# Antibody substitutions against an Activator of Hsp90 ATPase homologue

The target is the Activator of Hsp90 ATPase homologue 1/2-like C-terminal domain-containing protein from Hyphomicrobiales.

Target sequence: MTETIEILNDRLFLVDPATLFDAFADPQKLAQWWGPEGFTNRISVFDLKPGGNWLVTMTADNGTEFHNHWTFEDVVTGEMVRMTHHEPVHVFKLEMRFADEDRSARLSWRMLFDRTDENEQMAKFLHAANEQNFDRLEQFLQKNESHG

Starting antibody Fv, with heavy (HC) and light (LC) chains each numbered sequentially: VH: EVQLVESGGGLVQPGGSLRLSCAASGFTFSDYHMNWVRQAPGKGLEWVGEIFKEPLGYTTHYAESVKGRFTISRDDSKNSLYLQMNSLKTEDTAVYYCARFNKTVSPSLTEDERKDPWGQGTTVTVSS VL: DIVMTQTPLSLSVTPGQPASISCKSSQSVVMGYGYILLNWVLQKPGQSPQRLIYEASKRDSGVPDRFSGSGSGTDFTLKISRVEAEDVGVYYCMQLYKLITFGQGTKLEIK

Co-folded model of the target and the binder:
């Protein structure tokens, strides 16, 4: 029997749901906020559809590069993206949900890992790292001034 | 087959200048960050600085002991790394190594791409 | 700067006996997804330095399995299960997490 580790992050953003979804769905926008503090990224493939690939190099400010491969499992435009991280290091799933909440948009992240000793140690830090990513998304949206 | 060869060392007076070169071969030089490391006689290793590859803007960083006096540069068309040393002090007397330190995490790296090659070093003596 | 502190600074070991070298960093050298930016480097007499261990515990190609690295966070250890004459030299731990710094070195000699 396989057990999983679940990491949940959730935040209300003061933009309409279409604007929030587009911050992910447009790779030029995504490249500006994706990743925890201290990372930049360069997207070489972004095929946002079921079965599509997402290839992104995550670069830390110390010059370390992580060559990431994701696949999109399910995409419901404006509502949900479900994807699998294959490489490097860890295999895990991420589900993002974009919900209308009183003309603002709620982003919910659900990360799922197989329960292993290595994954349990990593999980202790992931919630905080995802909050850093949400901070960057919030800063990106504020800088670009919401249009509704 | 991956090789780094330093040159340009020598004897120089305090306050003087010297330029070191490092010739790279056996790998795609432009794909990698590069480093200078030095070792004073009878002492341990001391990182001098780094220069990032072009997609990262050739950004440089330096150890505090050399900041403002040393400048790292590279010429990717010549597979060459350089260290310009100005306002030299006796404390700068050392063997200077160029080195490539792997910072890429990818499942597809070959053995040669994962290596941290070091050169043989070139000796700088700062003495009056 | 991250300070790397090695102990001991000198080791004299009878051939065939184990050796252990400690390295402590002034702050964590682990980045996202548990990636550890800690290497062990050996400089044999008269030679350039060469990497033995990367990511705290992974041996480079050609490094004998009597060498093992362990640790995470700020505490790291290099062990040699049976010291041989060819192991003589100076061992450095090296962090690449924020800039690059080396420990002071541990000189290994044969008794």
């Amino acid at each position: 029997m396989t057990e999983t580790i679940e990491i949940l992050n959730d935040r209300l953003f003061l933009v309409d749901p279409a604007t929030l979804f587009d911050a992910f769905a447009d790779p030029q926008k995504l490249a500006q906020w994706w990743g925890p503090e201290g990372f930049t990224n360069r997207i070489s493939v972004f095929d946002l559809k079921p079965g599509g690939n997402w290839l992104v190099t995550m670069t830390a400010d110390n010059g370390t590069e992580f060559h990431n491969h994701w696949t999109f499992e399910d995409v419901v435009t404006g509502e949900m993206v479900r994807m699998t991280h294959h490489e490097p290091v860890h295999v895990f799933k991420l589900e993002m949900r974009f919900a209308d909440e009183d003309r603002s948009a709620r982003l919910s992240w659900r990360m799922l890992f197989d329960r292993t000793d290595e994954n349990e140690q990593m999980a202790k830090f992931l919630h905080a790292a995802n909050e850093q990513n949400f901070d960057r998304l919030e800063q990106f949206l504020q800088k670009n001034e919401s249009h509704g | 087959e991956v090789q780094l060869v330093e040159s340009g060392g020598g004897l120089v007076q305090p306050g003087g200048s010297l330029r070191l070169s490092c010739a790279a071969s056996g790998f795609t030089f432009s794909d990698y960050h590069m480093n200078w490391v030095r070792q004073a006689p009878g002492k341990g290793l001391e990182w001098v600085g780094e220069i990032f590859k072009e997609p990262l803007g050739y950004t440089t960083h330096y150890a505090e002991s050399v900041k403002g006096r040393f400048t790292i540069s590279r010429d990717d068309s010549k597979n060459s790394l350089y260290l310009q040393m100005n306002s030299l002090k006796t404390e700068d007397t050392a063997v200077y190594y160029c080195a490539r330190f792997n910072k890429t995490v990818s499942p597809s790296l070959t053995e040669d791409e994962r290596k941290d090659p070091w050169g043989q070093g070139t000796t700088v003596t700062v003495s009056s | 700067d991250i300070v790397m502190t090695q102990t001991p600074l000198s080791l004299s070991v009878t051939p065939g006996q184990p050796a252990s070298i400690s390295c402590k960093s002034s702050q964590s050298v682990v980045m996202g997804y548990g990636y550890i930016l800690l290497n062990w480097v050996l400089q044999k007499p008269g030679q350039s330095p060469q990497r033995l261990i990367y990511e705290a515990s992974k041996r480079d190609s050609g490094v004998p399995d009597r060498f093992s690295g362990s640790g995470s966070g700020t505490d790291f250890t290099l062990k040699i299960s049976r010291v041989e004459a060819e192991d003589v030299g100076v061992y450095y731990c090296m962090q690449l997490y924020k800039l690059i710094t080396f420990g002071q070195g541990t000189k290994l000699e044969i008794k």

Every structure and binding outcome here comes from prediction, and none from measurement.

## The loops around target Phe66

Problem 1. HC Val105 pairs its backbone with target Glu65 and His67 and rests against Phe66 and Pro88, while LC Leu96 grazes target Asn62. What does HC p.Val105Arg + LC p.Leu96Thr do to the starting design?

Solution. The pair is predicted to be very harmful, so the start remains the current lead. No reliable binding mode emerges. A long, charged arginine probably suits valine's nonpolar niche poorly, though either substitution could be responsible.

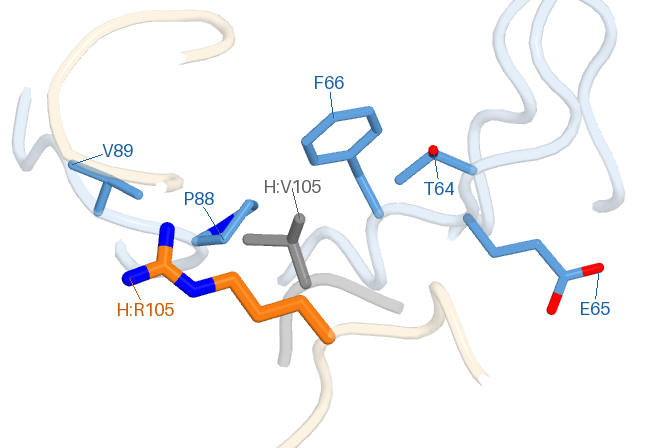
HC p.Val105Arg is shown with the old side chain in gray, the new in orange, and target residues including Phe66 and Pro88 in blue. Only one of the repeated predictions is pictured each time, with dashes for its possible hydrogen bonds; only those that persist from model to model count as bonds in the text.

Problem 2. LC Gly32 only brushes target Phe66, as LC Leu96 does target Asn62. How does LC p.Gly32Leu + LC p.Leu96Tyr fare?

Solution. This step is predicted to be strongly harmful. Both residues grow, but without a dependable complex, no contacts show which change causes trouble.

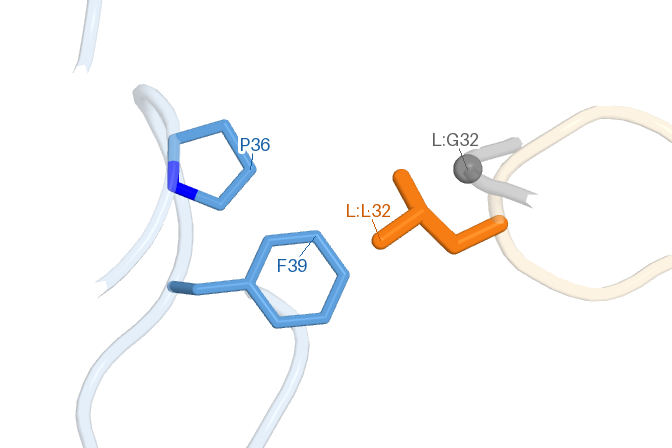
LC p.Gly32Leu appears beside target Pro36 and Phe39.

Problem 3. HC Pro55 has no lasting target contact, whereas LC Met31 lies against target Thr64 and Phe66. What follows from HC p.Pro55Ser + LC p.Met31Asp?

Solution. The predicted effect is very harmful, and the antibody's placement becomes uncertain. One plausible cause is the cost of burying aspartate's charge against an aromatic ring.

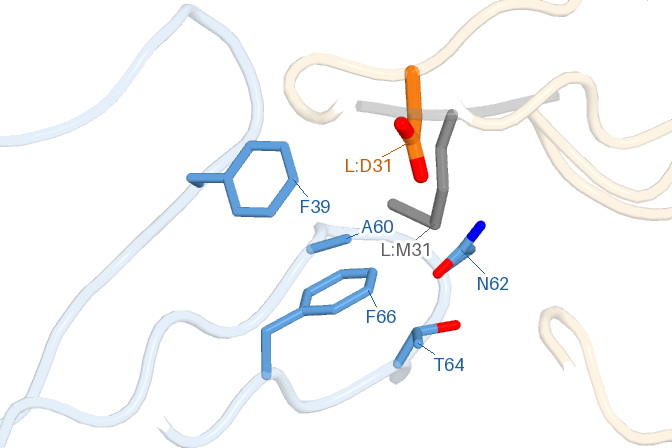
LC p.Met31Asp is drawn with target residues including Asn62, Thr64 and Phe66.

Problem 4. HC Phe52 covers target Asn62 and Gly63, and HC Val105 sits against target Phe66 and Pro88. What happens with HC p.Phe52Ile + HC p.Val105Ile?

Solution. Although both sites stay hydrophobic, the change is predicted to be severely harmful, with no convincing complex. Shape may matter, since isoleucine lacks phenylalanine's flat face and is bulkier than valine.

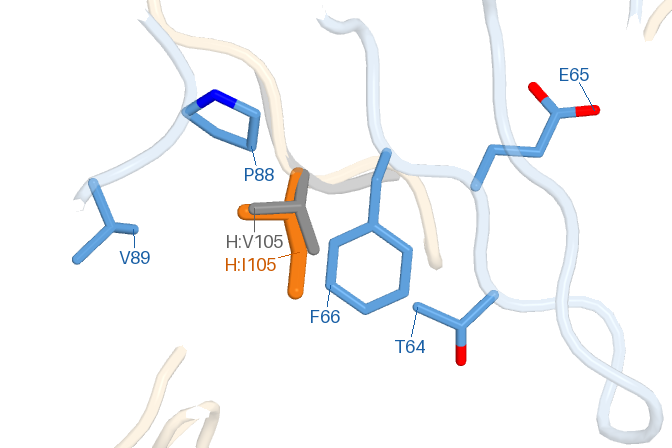
HC p.Val105Ile is shown near target Glu65, Phe66 and Pro88.

## The target's edge from Asn62 to His67

Problem 5. HC Phe52 meets target Asn62 and Gly63, while HC Thr104 leans on target His67. What is the effect of HC p.Phe52Tyr + HC p.Thr104Gln?

Solution. It is predicted to be harmless but no improvement, and is not kept. HC Tyr52 hydrogen-bonds to the backbone of target Asn62 and Gly63, and HC Gln104 to target His67. Such bonds may only repay the cost of displacing water.

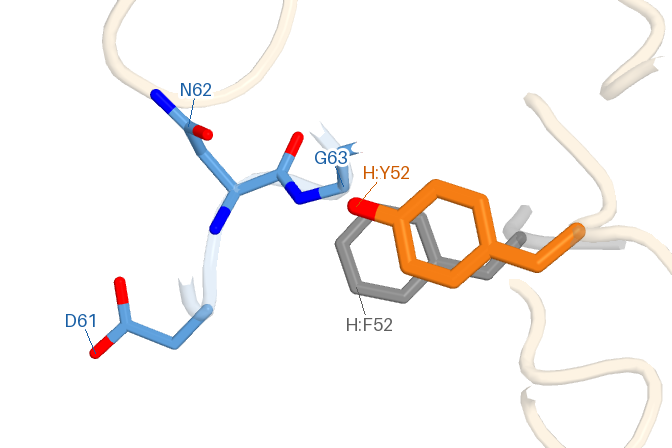
HC p.Phe52Tyr faces target Asp61, Asn62 and Gly63.

Problem 6. HC Thr104 touches target His67, and the backbone of LC Tyr97 hydrogen-bonds to target Asn62. Where does HC p.Thr104Arg + LC p.Tyr97Thr leave the design?

Solution. Behind the current lead, as the pair is predicted to be harmful. HC Arg104 forms a salt bridge with target Glu65 and a hydrogen bond with His67, and LC Thr97 keeps the backbone bond. However, LC Met31 and Tyr35 lose their packing against target Thr64, which may outweigh the gains.

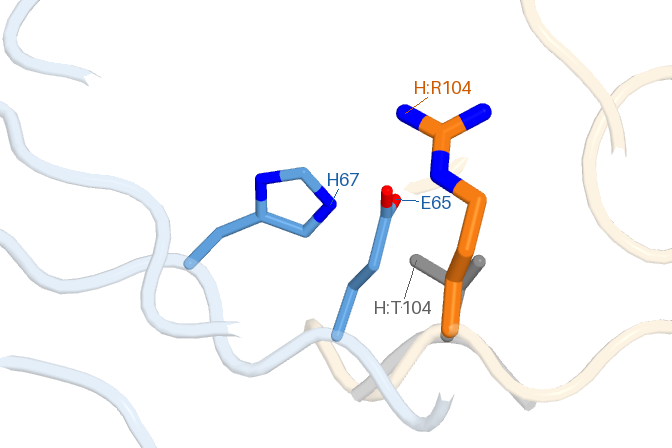
HC p.Thr104Arg appears with target Glu65 and His67.

Problem 7. HC Lys53 forms a salt bridge with target Glu65. HC Lys103 lies along target Gly63 and Thr64, hydrogen-bonding to the backbone of Asn62 and Glu65. What comes of HC p.Lys53Gly + HC p.Lys103Tyr?

Solution. Together they are predicted to be very harmful, leaving no trustworthy pose. Glycine cannot form the salt bridge, and a rigid tyrosine may be unable to follow lysine's path.

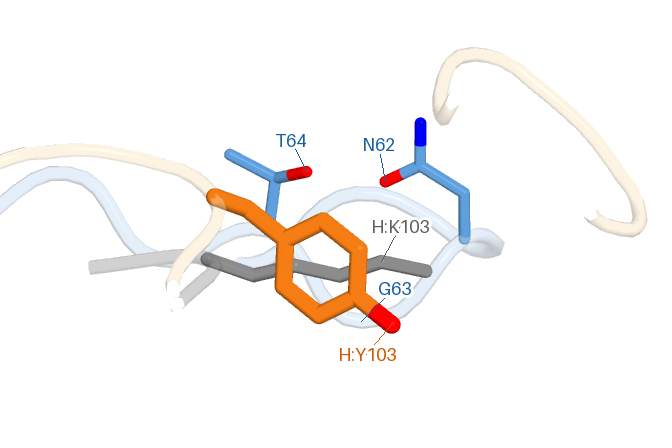
HC p.Lys103Tyr is laid onto the earlier design's pose beside target Asn62, Gly63 and Thr64.

## CDR-L1, with CDR-L3 and CDR-H2

Problem 8. LC Gly32 makes only glancing contact with target Phe66, as LC Leu37 does with target Asn62 and Thr64. How does LC p.Gly32Leu + LC p.Leu37Ala compare?

Solution. The combination is predicted to be strongly harmful. The antibody finds no secure position, and the faint original contacts do not explain why.

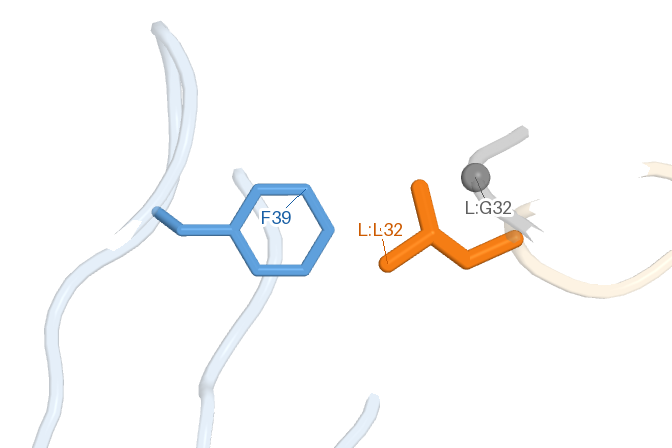
LC p.Gly32Leu is drawn next to target Phe39.

Problem 9. HC Pro55 makes no consistent contact, and LC Gly32 just reaches target Phe66. What does HC p.Pro55Ser + LC p.Gly32Leu do?

Solution. This pair is predicted to be very helpful, and it becomes the current lead. LC Leu32 nestles against target Phe39, Met58 and Phe66, while HC Ser55 has no stable contact. Burying those nonpolar side chains is the likely benefit. Yet the same leucine features in the setbacks of steps 2 and 8, so context matters, and the serine may contribute.

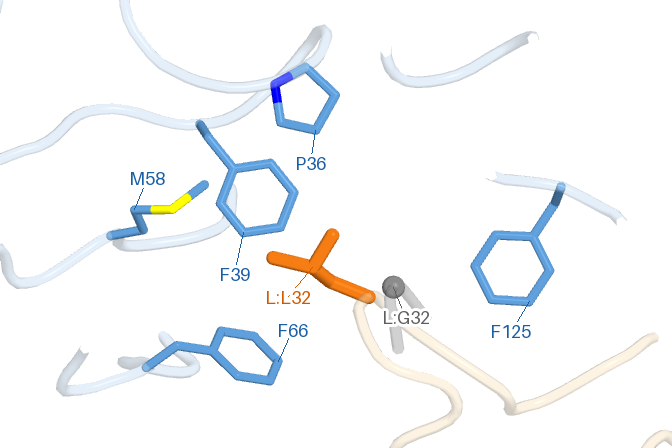
LC p.Gly32Leu sits among target Pro36, Phe39, Met58, Phe66 and Phe125.

Problem 10. LC Leu37 skims target Asn62 and Thr64, and LC Leu96 skims Asn62 too. What results from LC p.Leu37Ala + LC p.Leu96Phe?

Solution. The step is predicted to be helpful, and both substitutions join the current lead. LC Ala37 has no regular target contact, while LC Phe96 hydrogen-bonds through its backbone to target Asn62. Shrinking one side chain may make room for the other, which would fit alanine's different result in step 8, but neither is tested alone.

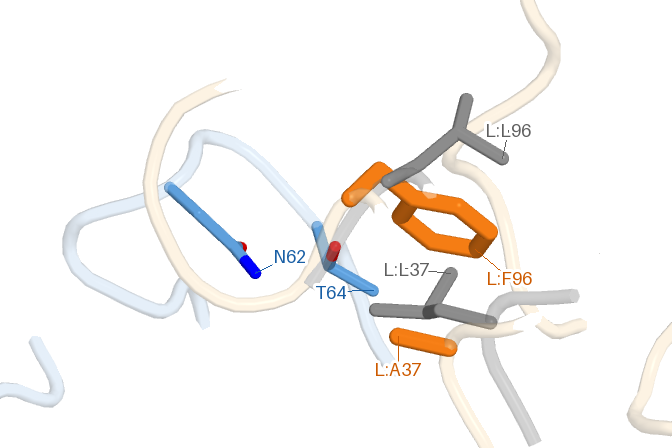
LC p.Leu37Ala + LC p.Leu96Phe is shown with target Asn62 and Thr64.

Problem 11. HC Ser55 now lightly touches target Glu65, and LC Val30 has no persistent contact. What about HC p.Ser55Thr + LC p.Val30Ile?

Solution. Predicted to be harmless, the pair leaves the current lead in place. Contacts stay the same, probably because these small additions lie at the margin of the interface.

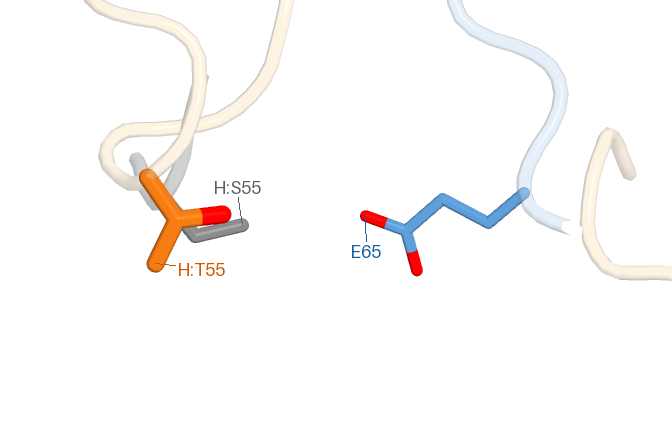
HC p.Ser55Thr appears near target Glu65.

## The heavy-chain loops and LC Tyr35

Problem 12. HC Lys103 pairs its backbone with target Glu65, and HC Val105 does so with Glu65 and His67. How does the design respond to HC p.Lys103Asn + HC p.Val105Tyr?

Solution. The change is predicted to be severely harmful. The antibody adopts a different pose, in which HC Asn103 has no lasting contact and the backbone of HC Tyr105 bonds to target Gln132. The original backbone pairing seems to depend on side chains that fit alongside it.

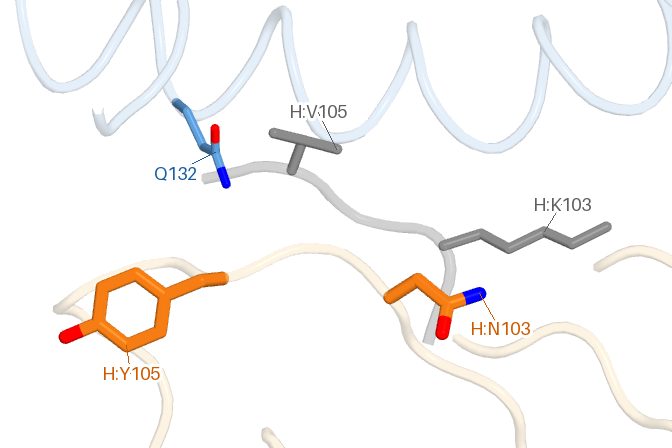
HC p.Lys103Asn + HC p.Val105Tyr is shown near target Gln132, with the old binder laid onto the new pose.

Problem 13. HC Ser106 rests on target His67, and LC Tyr35 on target Phe66. What follows HC p.Ser106Gln + LC p.Tyr35Glu?

Solution. A very harmful effect is predicted, with no well-defined complex. Glutamate is probably a poor substitute for an aromatic ring beside target Phe66, although the larger glutamine could also crowd His67.

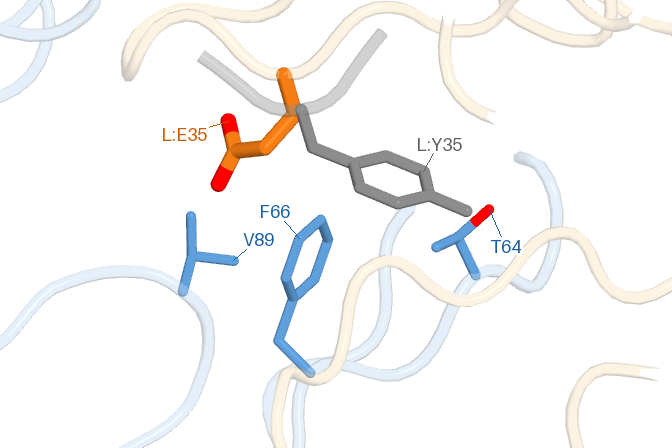
LC p.Tyr35Glu is laid onto the earlier design's pose near target Thr64, Phe66 and Val89.

Problem 14. HC Phe52 lies over target Asn62 and Gly63, while LC Val30 lacks a stable contact. What does HC p.Phe52Tyr + LC p.Val30Ile bring?

Solution. It is predicted to be neutral and is not carried forward. HC Tyr52 hydrogen-bonds to the backbone of target Asp61, Asn62 and Gly63, but HC His33 loses its packing against Gly63. Gains and costs may cancel.

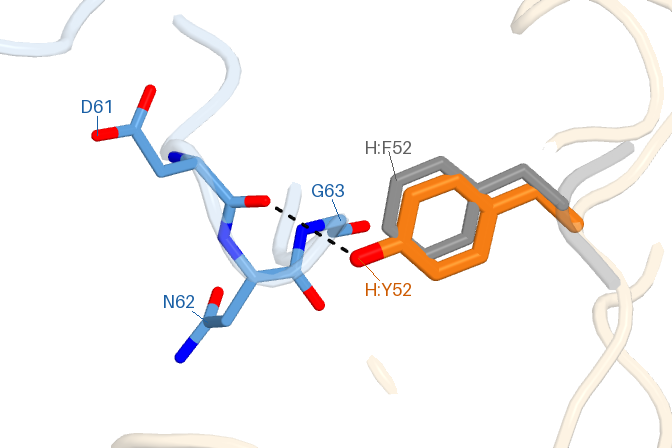
HC p.Phe52Tyr is drawn beside target Asp61, Asn62 and Gly63.

Problem 15. HC Ser55 grazes target Glu65, and HC Thr104 sits against target His67. How does HC p.Ser55Phe + HC p.Thr104Ser fare?

Solution. The pair is predicted to be harmless, and the current lead stands. HC Phe55 reaches target Arg42, and HC Ser104 hydrogen-bonds to target His67. Both sites appear tolerant, perhaps because they remain partly exposed to water.

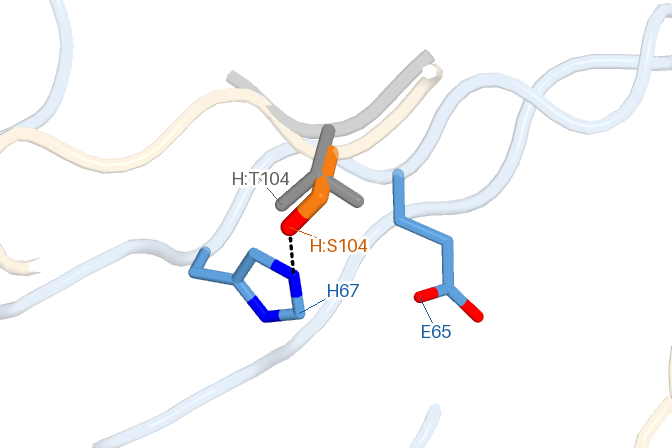
HC p.Thr104Ser appears with target Glu65 and His67.

Problem 16. HC Lys103 runs along target Gly63 and Thr64 and bonds to the Asn62 backbone, while LC Tyr35 contacts target Phe66. What happens with HC p.Lys103Gln + LC p.Tyr35Arg?

Solution. This step is predicted to be strongly harmful, and no reliable pose remains. Glutamine lacks lysine's reach and charge, and arginine puts a charge where an aromatic ring sat. Either could account for the loss.

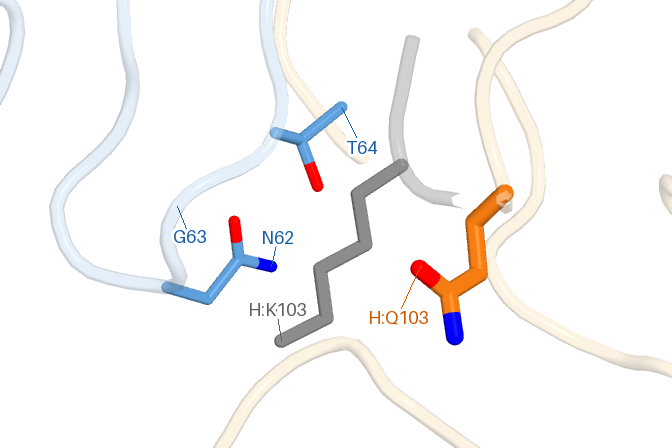
HC p.Lys103Gln is laid onto the earlier design's pose beside target Asn62, Gly63 and Thr64.

## The whole interface

The best design comes from step 10 and carries HC p.Pro55Ser + LC p.Gly32Leu + LC p.Leu37Ala + LC p.Leu96Phe. It is predicted to be far better than the start, with a confidently modelled interface.

Final sequence: VH: EVQLVESGGGLVQPGGSLRLSCAASGFTFSDYHMNWVRQAPGKGLEWVGEIFKESLGYTTHYAESVKGRFTISRDDSKNSLYLQMNSLKTEDTAVYYCARFNKTVSPSLTEDERKDPWGQGTTVTVSS VL: DIVMTQTPLSLSVTPGQPASISCKSSQSVVMLYGYIALNWVLQKPGQSPQRLIYEASKRDSGVPDRFSGSGSGTDFTLKISRVEAEDVGVYYCMQFYKLITFGQGTKLEIK

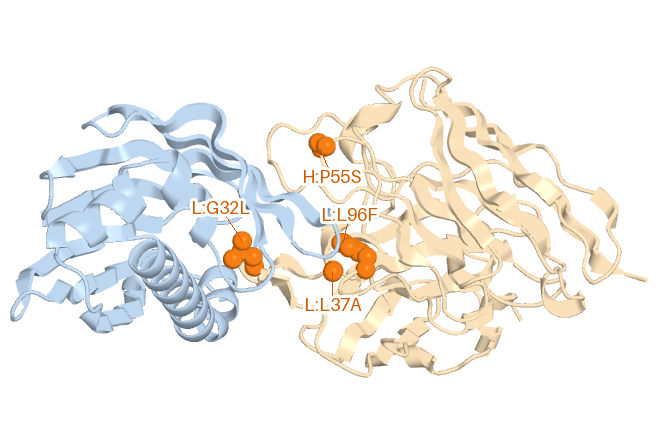
The final complex shows the target in pale blue and the binder in pale orange, with side chains that differ from the start as orange spheres.

The predictions favor a CDR-H3 that pairs backbone to backbone with target Glu65 and His67, using a long lysine at HC 103 and a compact valine at HC 105. Nearby, they favor phenylalanine or tyrosine at HC 52, over target Gly63, and a lysine at HC 53 to meet target Glu65.

Around target Phe66, they favor nonpolar and aromatic side chains: LC Met31, Leu32, Tyr33 and Tyr35. In the final model, LC Leu32 also covers target Pro36, Phe39 and Met58, and LC Tyr33 hydrogen-bonds to target Asn68 and His85. This arrangement does best alongside HC Ser55, a small LC Ala37 and an aromatic LC Phe96.

HC 55, HC 104 and LC 30 allow some variety, but extra hydrogen bonds from HC 52 or 104 bring no predicted gain in the pairs tried. With the caution that every substitution has a partner, the predictions disfavor charge at LC 31 or 35, bulk at HC 105, and replacing HC Lys103.